Shaping a nanobody against human thioredoxin-like protein 4B

This site on human thioredoxin-like protein 4B posed a problem of mixed chemistry. A tyrosine-rich helix lay between a charged helix and polar loops, so a binder had to cover greasy surface while accommodating the polar groups around it.

Target sequence: MSFLLPKLTSKKEVDQAIKSTAEKVLVLRFGRDEDPVCLQLDDILSKTSSDLSKMAAIYLVDVDQTAVYTQYFDISYIPSTVFFFNGQHMKVDYGSPDHTKFVGSFKTKQDFIDLIEVIYRGAMRGKLIVQSPIDPKNIPKYDLLYQDI

Starting nanobody: EVQLVESGGGVVQPGRSLRLSCAASGFTIDVYEMHWVRQAPGKGLEWIGNILNEFLFAYNPSLKSLVTISRDDSTNTLYLQMNSLRAEDTAIYYCARTRMAKELGGRPPDFDSWGKGTLVTVSS

Computed backbone of the complex, before any changes:
Amino acid sequence: MSFLLPKLTSKKEVDQAIKSTAEKVLVLRFGRDEDPVCLQLDDILSKTSSDLSKMAAIYLVDVDQTAVYTQYFDISYIPSTVFFFNGQHMKVDYGSPDHTKFVGSFKTKQDFIDLIEVIYRGAMRGKLIVQSPIDPKNIPKYDLLYQDI
Amino acid sequence: EVQLVESGGGVVQPGRSLRLSCAASGFTIDVYEMHWVRQAPGKGLEWIGNILNEFLFAYNPSLKSLVTISRDDSTNTLYLQMNSLRAEDTAIYYCARTRMAKELGGRPPDFDSWGKGTLVTVSS
């Protein structure tokens, strides 16, 4: 099934999305369109994108055609979702060691909406890291890799 | 043939600034994660920092106030700006290209291409 969300298939396209997205949370979902967990996540993203359009711009990124980004963010599992605001990588403390990306799918649309609102408000106040509003029981558990700061 | 050629080294007085260049050929630096690394006499390799693009870069915490990495895609050149140089900054400086992993989760950081380095000597 084809989603209406825009797709990015190269490093240059991802670079451009970061450069051109201002005053909104840039949401980059790294994954594959046919992957079962990506399908679950993409359903949430597509159903919420209109309601979030003032706060967020959502892109589906092909993990196989953007290897340098998957390597840079240490992506071992898909989907992995990374957030930016005005060119700044936004980190989120999910109650886990990896603050650089969200791994997996959300349990509910409201969890995603709440996360975007917290990231947006934090970024507007100049924060580069925010606390996740999502119930820790709803955060998928994966092997996590730490990224140096 | 992939090549990385560092230049701009030399003898410089403490407190001064220096900009090193790394000219790349045989590939486009915009496509790769690029690094600067140095090796002081008798010591191991010390990571200085990396750059993926103008928005994604990181520096060794002990050096971050002293260094800036940038690149010019039109000339395929990577730069290292160093400020307030100290005697302990005496080293051979290398630029390096990160290997691209073929599969998810299978990549320790390693470099598949290096320059020969440029010597910086900080001496009064």

Numbering is sequential along each chain and follows no antibody scheme. Of the nanobody's three binding loops, CDR1 initially met target K11 and Y72, CDR2 spanned both helices, and CDR3 hydrogen-bonded to target Q71.

All structures were predicted, and every effect was computed from them rather than measured. Each design was made from, and compared with, the best so far, called the incumbent.

1. The E33I/F57I/A101R design was built from the starting nanobody and was predicted to be the stronger binder. In CDR1, E33 had rested against target Y72, whereas I33 also covered V68 and Q71, plausibly avoiding the cost of burying a charge. In CDR2, I57 lost a backbone hydrogen bond to target Y72, while R101 in CDR3 kept one to Q71. No mutation could be credited alone, and all three were carried forward.

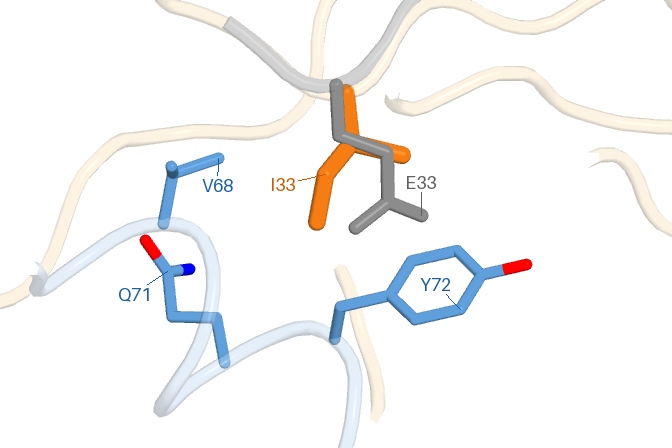
E33I is shown with target V68, Q71 and Y72, with the old side chain gray, the new one orange and target residues blue. These views use one predicted model apiece and draw its polar contacts as dashes; the text counts only contacts that most of the models share.

2. A58K/E103G was rated a slightly better binder in the prediction. In CDR2, A58 had only grazed target Y72, but the longer lysine lay against it and formed a salt bridge with D148. In CDR3, G103 brushed target T70, replacing a glutamate with no steady partner. Both mutations joined the incumbent, their separate contributions unknown.

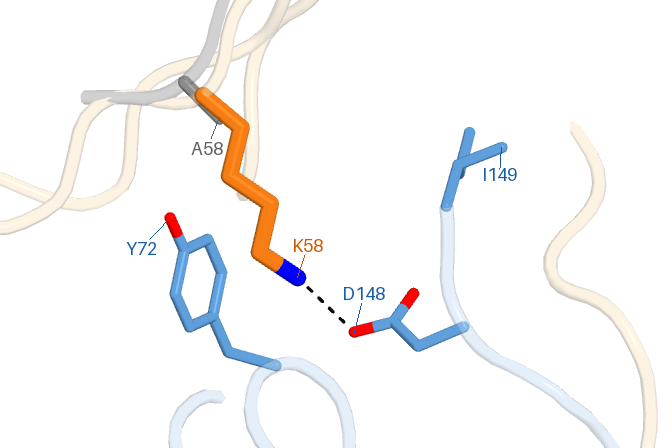
A58K is shown with target Y72, D148 and I149.

3. The predicted effect of K58F was that binding became neither stronger nor weaker. Phenylalanine gave up the salt bridge to target D148 and most contact with Y72, while binder N50 gained a hydrogen bond to that tyrosine. The bridge therefore seemed dispensable. The incumbent stayed.

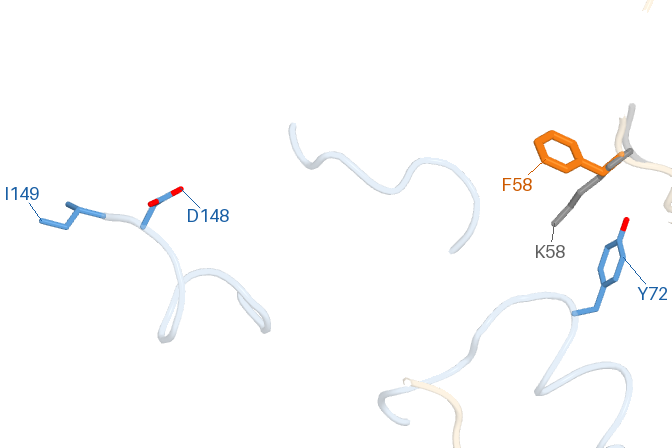
K58F is shown with target Y72, D148 and I149.

4. Predicted binding with G106L worsened. This CDR3 glycine had hydrogen-bonded through its backbone to target D74 and S76. Leucine kept only the S76 bond and leaned against the target's tail at Q147, D148 and I149. Glycine allows backbone shapes that other residues resist, which this loop may have needed.

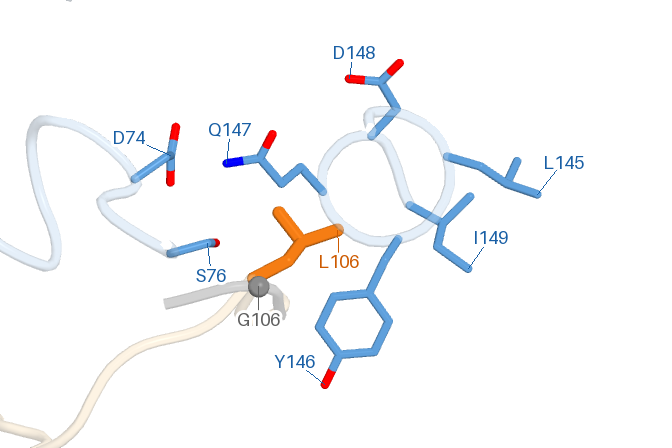
G106L is shown with target D74, S76 and L145 through I149.

5. I33Q/R101S/L104K was predicted to impair binding severely. Q33 retained packing against target Y72 but not V68 or Q71, and K104 in CDR3 lost leucine's contact with target S76. S101 preserved the backbone bond to target Q71. Making two hydrophobic contact residues polar was a plausible cause, although neither was tested alone.

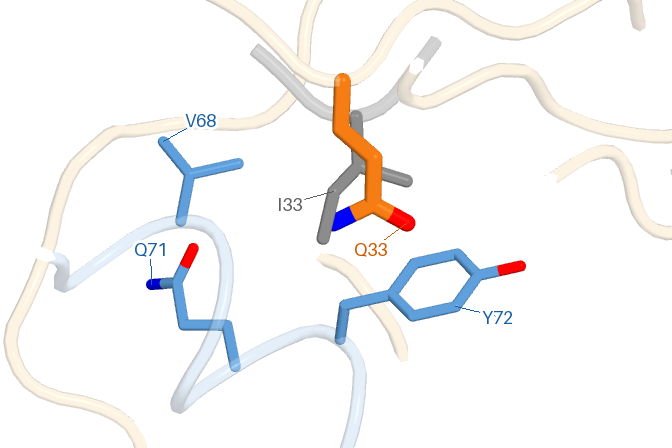
I33Q is shown with target V68, Q71 and Y72.

6. The K58N/G106P design, built from the incumbent, was modelled as a slightly weaker binder. N58 hydrogen-bonded to target Y72 in place of lysine's packing and salt bridge. P106, which has no backbone NH, lost the bonds to target D74 and S76. New hydrogen bonds from binder R101 to target T70 may have softened the loss.

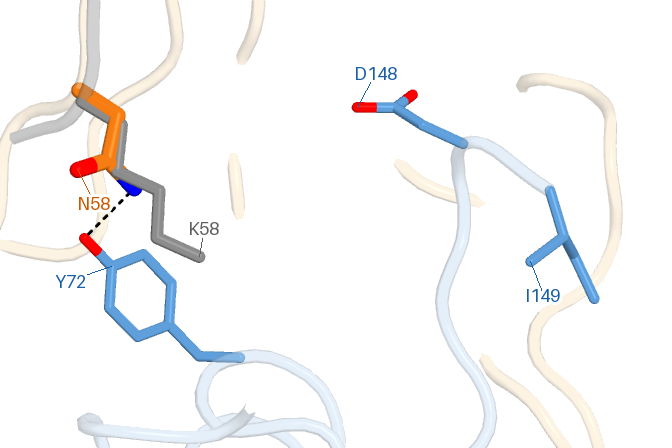
K58N is shown with target Y72, D148 and I149.

7. V31E/L52P/P108R registered as a probably neutral change in predicted binding. In CDR2, L52 had packed against target K11, V68, Y69 and Y72, whereas proline packed only against Y72. In CDR3, R108 loosened contact with target Y146. E31 in CDR1 settled against target K11, perhaps compensating, but the design was not kept.

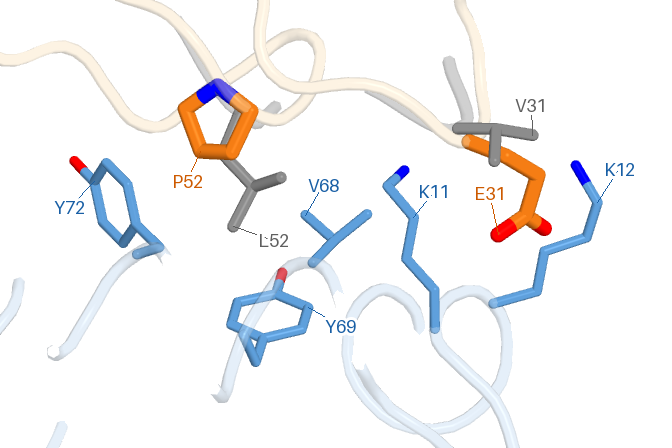
L52P and V31E are shown with target K11, K12, V68, Y69 and Y72.

8. The expected effect of L52R/N53K/K58T was much weaker binding. In the incumbent, L52 had touched target K11 and N53 had hydrogen-bonded to target D15 and Y69. Two new positive charges near that lysine may have been repelled, but the nanobody could not be placed reliably, so its contacts offered no explanation.

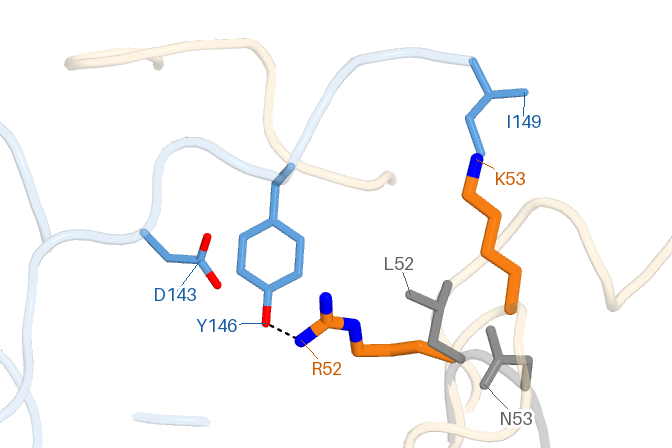
L52R and N53K are shown with target D143, Y146 and I149, with the old binder laid onto the new pose.

9. Computed binding with G106V/R107K/P108R worsened slightly. V106 touched target D74 but kept a backbone bond only to S76. Neither K107 nor R108 found a lasting partner, whereas R107 had skimmed target Y146 and P108 had rested on it. This stretch of CDR3 apparently fitted less closely.

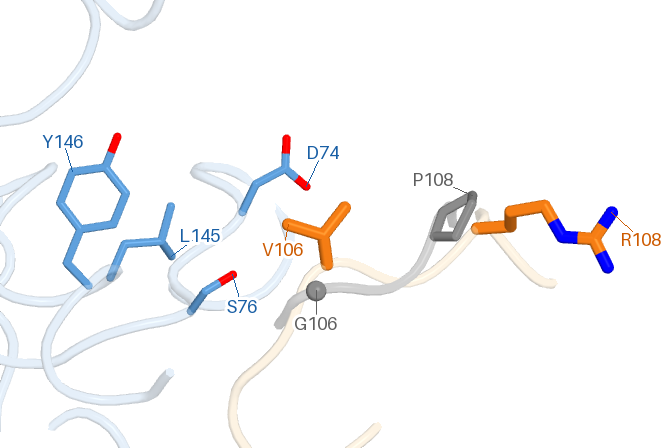
G106V and P108R are shown with target D74, S76, L145 and Y146.

10. V31I/F55M/P108M probably impaired binding, according to the prediction. I31 remained peripheral, and M55 in CDR2 kept phenylalanine's contacts with target I18, K19 and G87 while adding D15. M108 lost hold of target Y146. Replacing either rigid ring with a flexible chain could have been responsible.

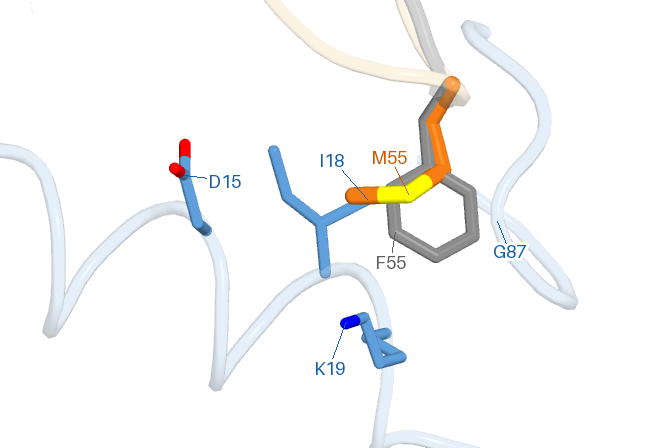
F55M is shown with target D15, I18, K19 and G87.

11. The N53T/F55W design was made from the incumbent and was computed to be the weaker binder. T53 lost the hydrogen bonds to target D15 and Y69. W55 held on to target K19 but left I18 and G87, suggesting that tryptophan was too bulky to sit as phenylalanine had.

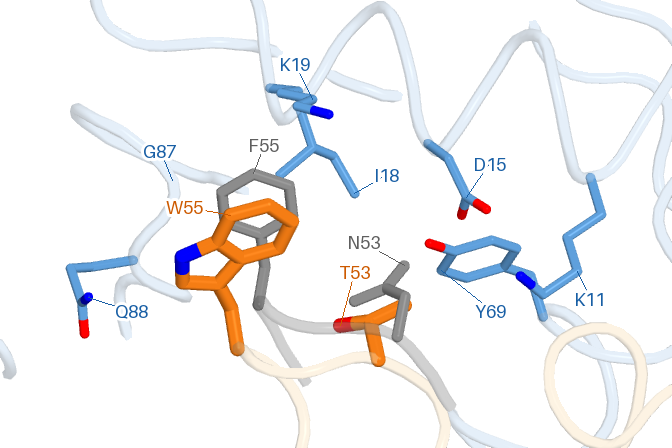
F55W and N53T are shown with target K11, D15, I18, K19, Y69, G87 and Q88.

12. N53L was rated neutral for predicted binding. Leucine could not reproduce asparagine's hydrogen bonds to target D15 and Y69, but it lay against D15 and I18. Either packing compensated or those bonds contributed little. The incumbent kept N53.

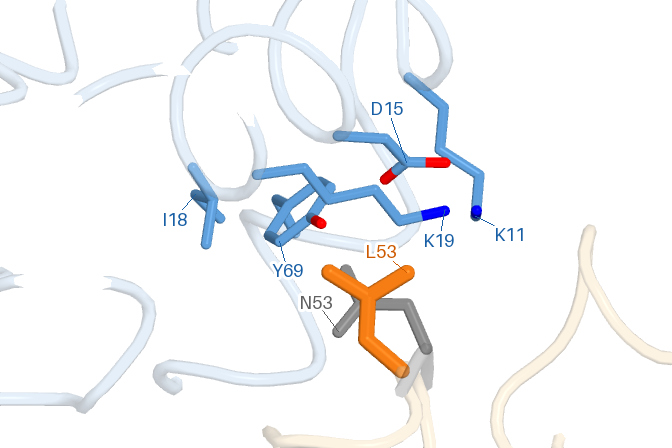
N53L is shown with target K11, D15, I18, K19 and Y69.

13. The modelled effect of N53K/T98L/G106H was weaker binding. K53 formed a salt bridge with target D15 but sat near the positive K11 and K19, and binder L52 lost its packing against target K11 and V68. In CDR3, L98 pressed against target Q71, and H106 bonded to D74 and S76. Charge repulsion or the loss of glycine may have outweighed these contacts.

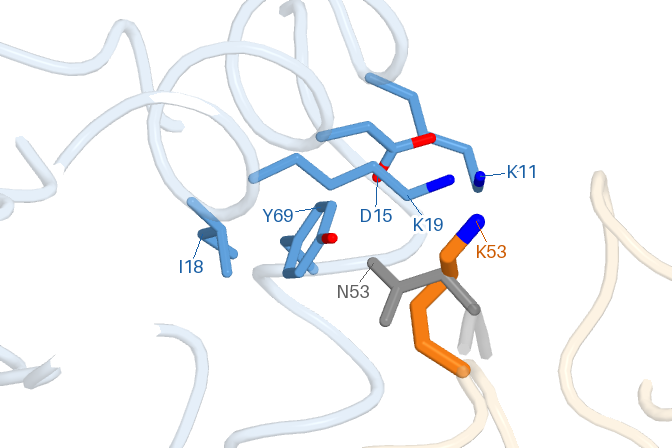
N53K is shown with target K11, D15, I18, K19 and Y69.

14. Predicted binding with N53T held. Threonine only skimmed target K11, D15 and Y69, again suggesting that asparagine's hydrogen bonds were expendable. This pointed to F55W, alone or in combination, as the liability in design 11. The incumbent was unchanged.

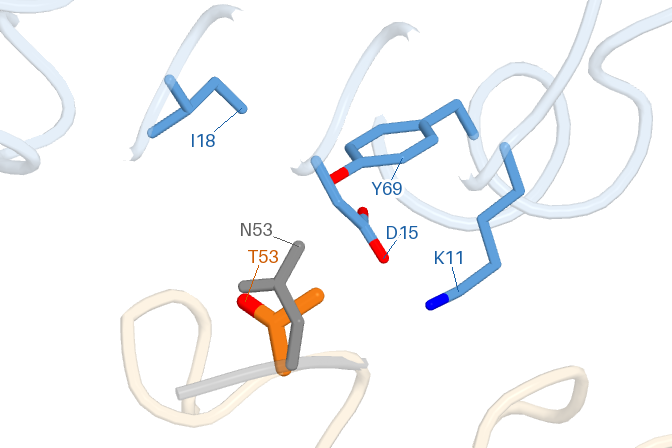
N53T is shown with target K11, D15, I18 and Y69.

15. N53H/R99L was expected to impair binding. H53 kept the hydrogen bonds to target D15 and Y69 and added one to K11, but that lysine lost its salt bridge with binder D30 and its packing with binder L52. In CDR3, L99 preserved the backbone bond to target Q71. The contacts did not clearly explain the decline.

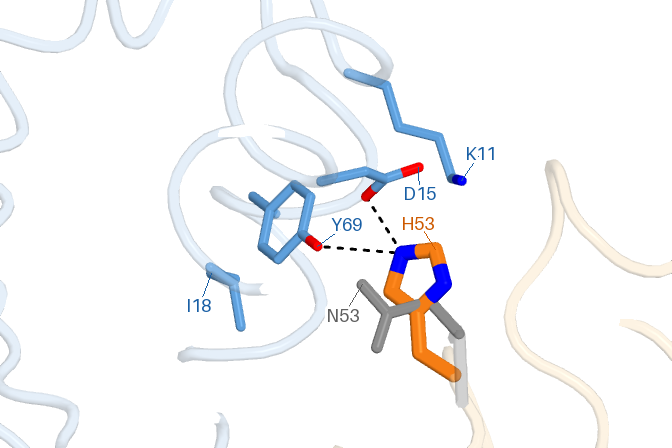
N53H is shown with target K11, D15, I18 and Y69.

16. The F55Y design, built from the incumbent, was predicted to bind neither more nor less strongly. Tyrosine covered target I18, K19 and G87 as phenylalanine had, so a ring of similar size seemed to suit this patch. The mutation was not carried forward.

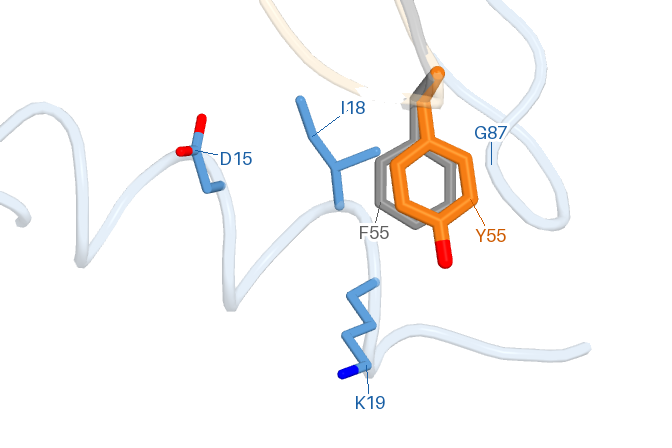
F55Y is shown with target D15, I18, K19 and G87.

17. L52I/N53K was rated a far worse binder in the prediction. I52 still touched target V68, Y69 and Y72 but no longer packed against K11. K53 again paired with target D15 while approaching the positive K11. Every design containing K53 had fared poorly, which implicated its charge, although it never appeared alone.

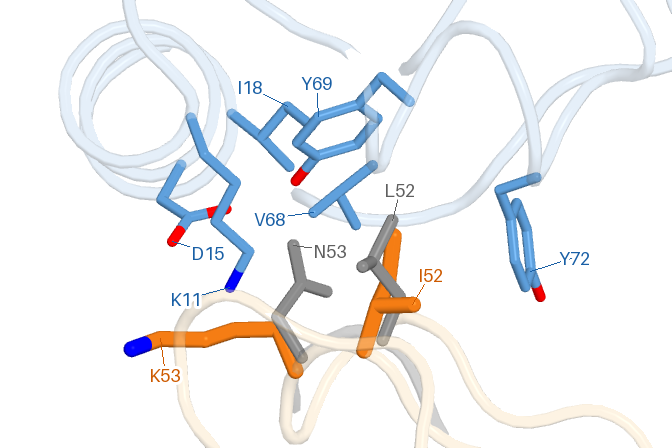
L52I and N53K are shown with target K11, D15, I18, V68, Y69 and Y72.

18. The computed effect of G106T was that binding weakened. Threonine exchanged the backbone bonds to target D74 and S76 for packing against L145 and Y146. As with leucine, added contact with the target's tail apparently could not replace the fit that glycine allowed.

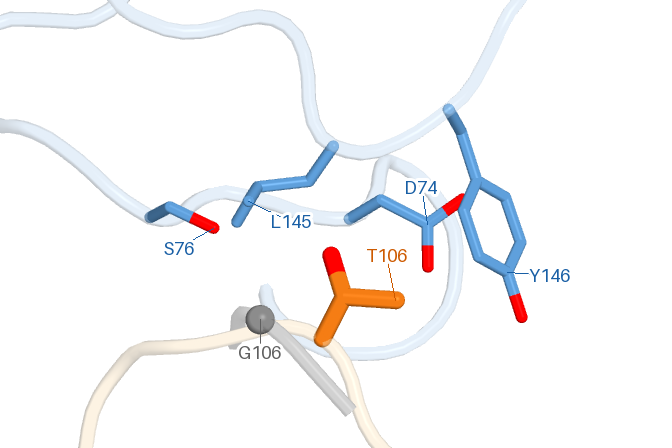
G106T is shown with target D74, S76, L145 and Y146.

19. Predicted binding with T98E improved. T98 had scarcely reached target Q71, whereas the longer glutamate hydrogen-bonded to it. A carboxylate is a good acceptor for a glutamine amide, making this the likeliest reason. Binder N50 and I57 also gained hydrogen bonds to target Y72, but each had appeared in designs that brought no improvement. T98E was kept.

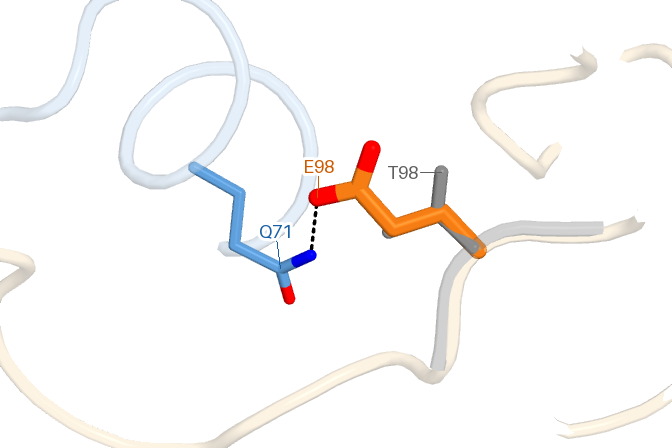
T98E is shown with target Q71.

The best design carried E33I/F57I/A58K/T98E/A101R/E103G. Its interface was confidently modelled, and it was predicted to bind far better than the starting nanobody.

Final sequence: EVQLVESGGGVVQPGRSLRLSCAASGFTIDVYIMHWVRQAPGKGLEWIGNILNEFLIKYNPSLKSLVTISRDDSTNTLYLQMNSLRAEDTAIYYCARERMRKGLGGRPPDFDSWGKGTLVTVSS

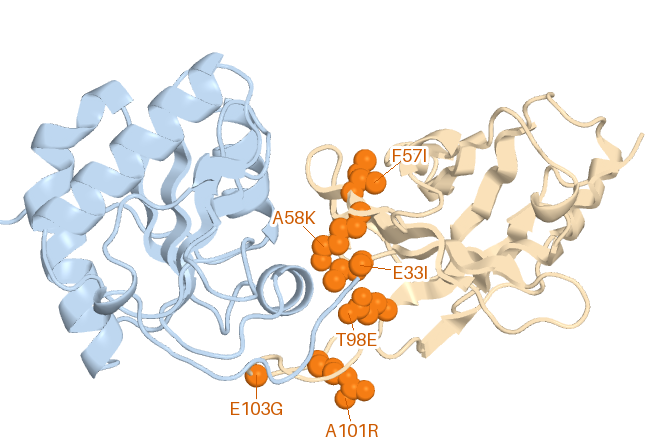
The final complex is shown with the target pale blue, the binder pale orange and side chains that differ from the start as orange spheres.

The predictions favored a binder centered on the target helix from A67 to F73. Hydrophobic binder residues I33, L52, L56 and M100 covered it, while the backbones of R99 and R101 bonded to target Q71. Glutamate at binder position 98, reaching that same glutamine, gave the only gain traced to a single mutation.

On the flanks, the predictions favored phenylalanine or tyrosine at binder position 55, against target I18, K19 and G87, and glycine at 106, beside target D74 and S76. Binder position 53 accepted asparagine, threonine or leucine, and 58 accepted lysine or phenylalanine.

The clearest change to avoid was replacing binder G106. Combined mutations also argued, less directly, against lysine at 53 near target K11, tryptophan at 55, and polar replacements for binder I33 and L104.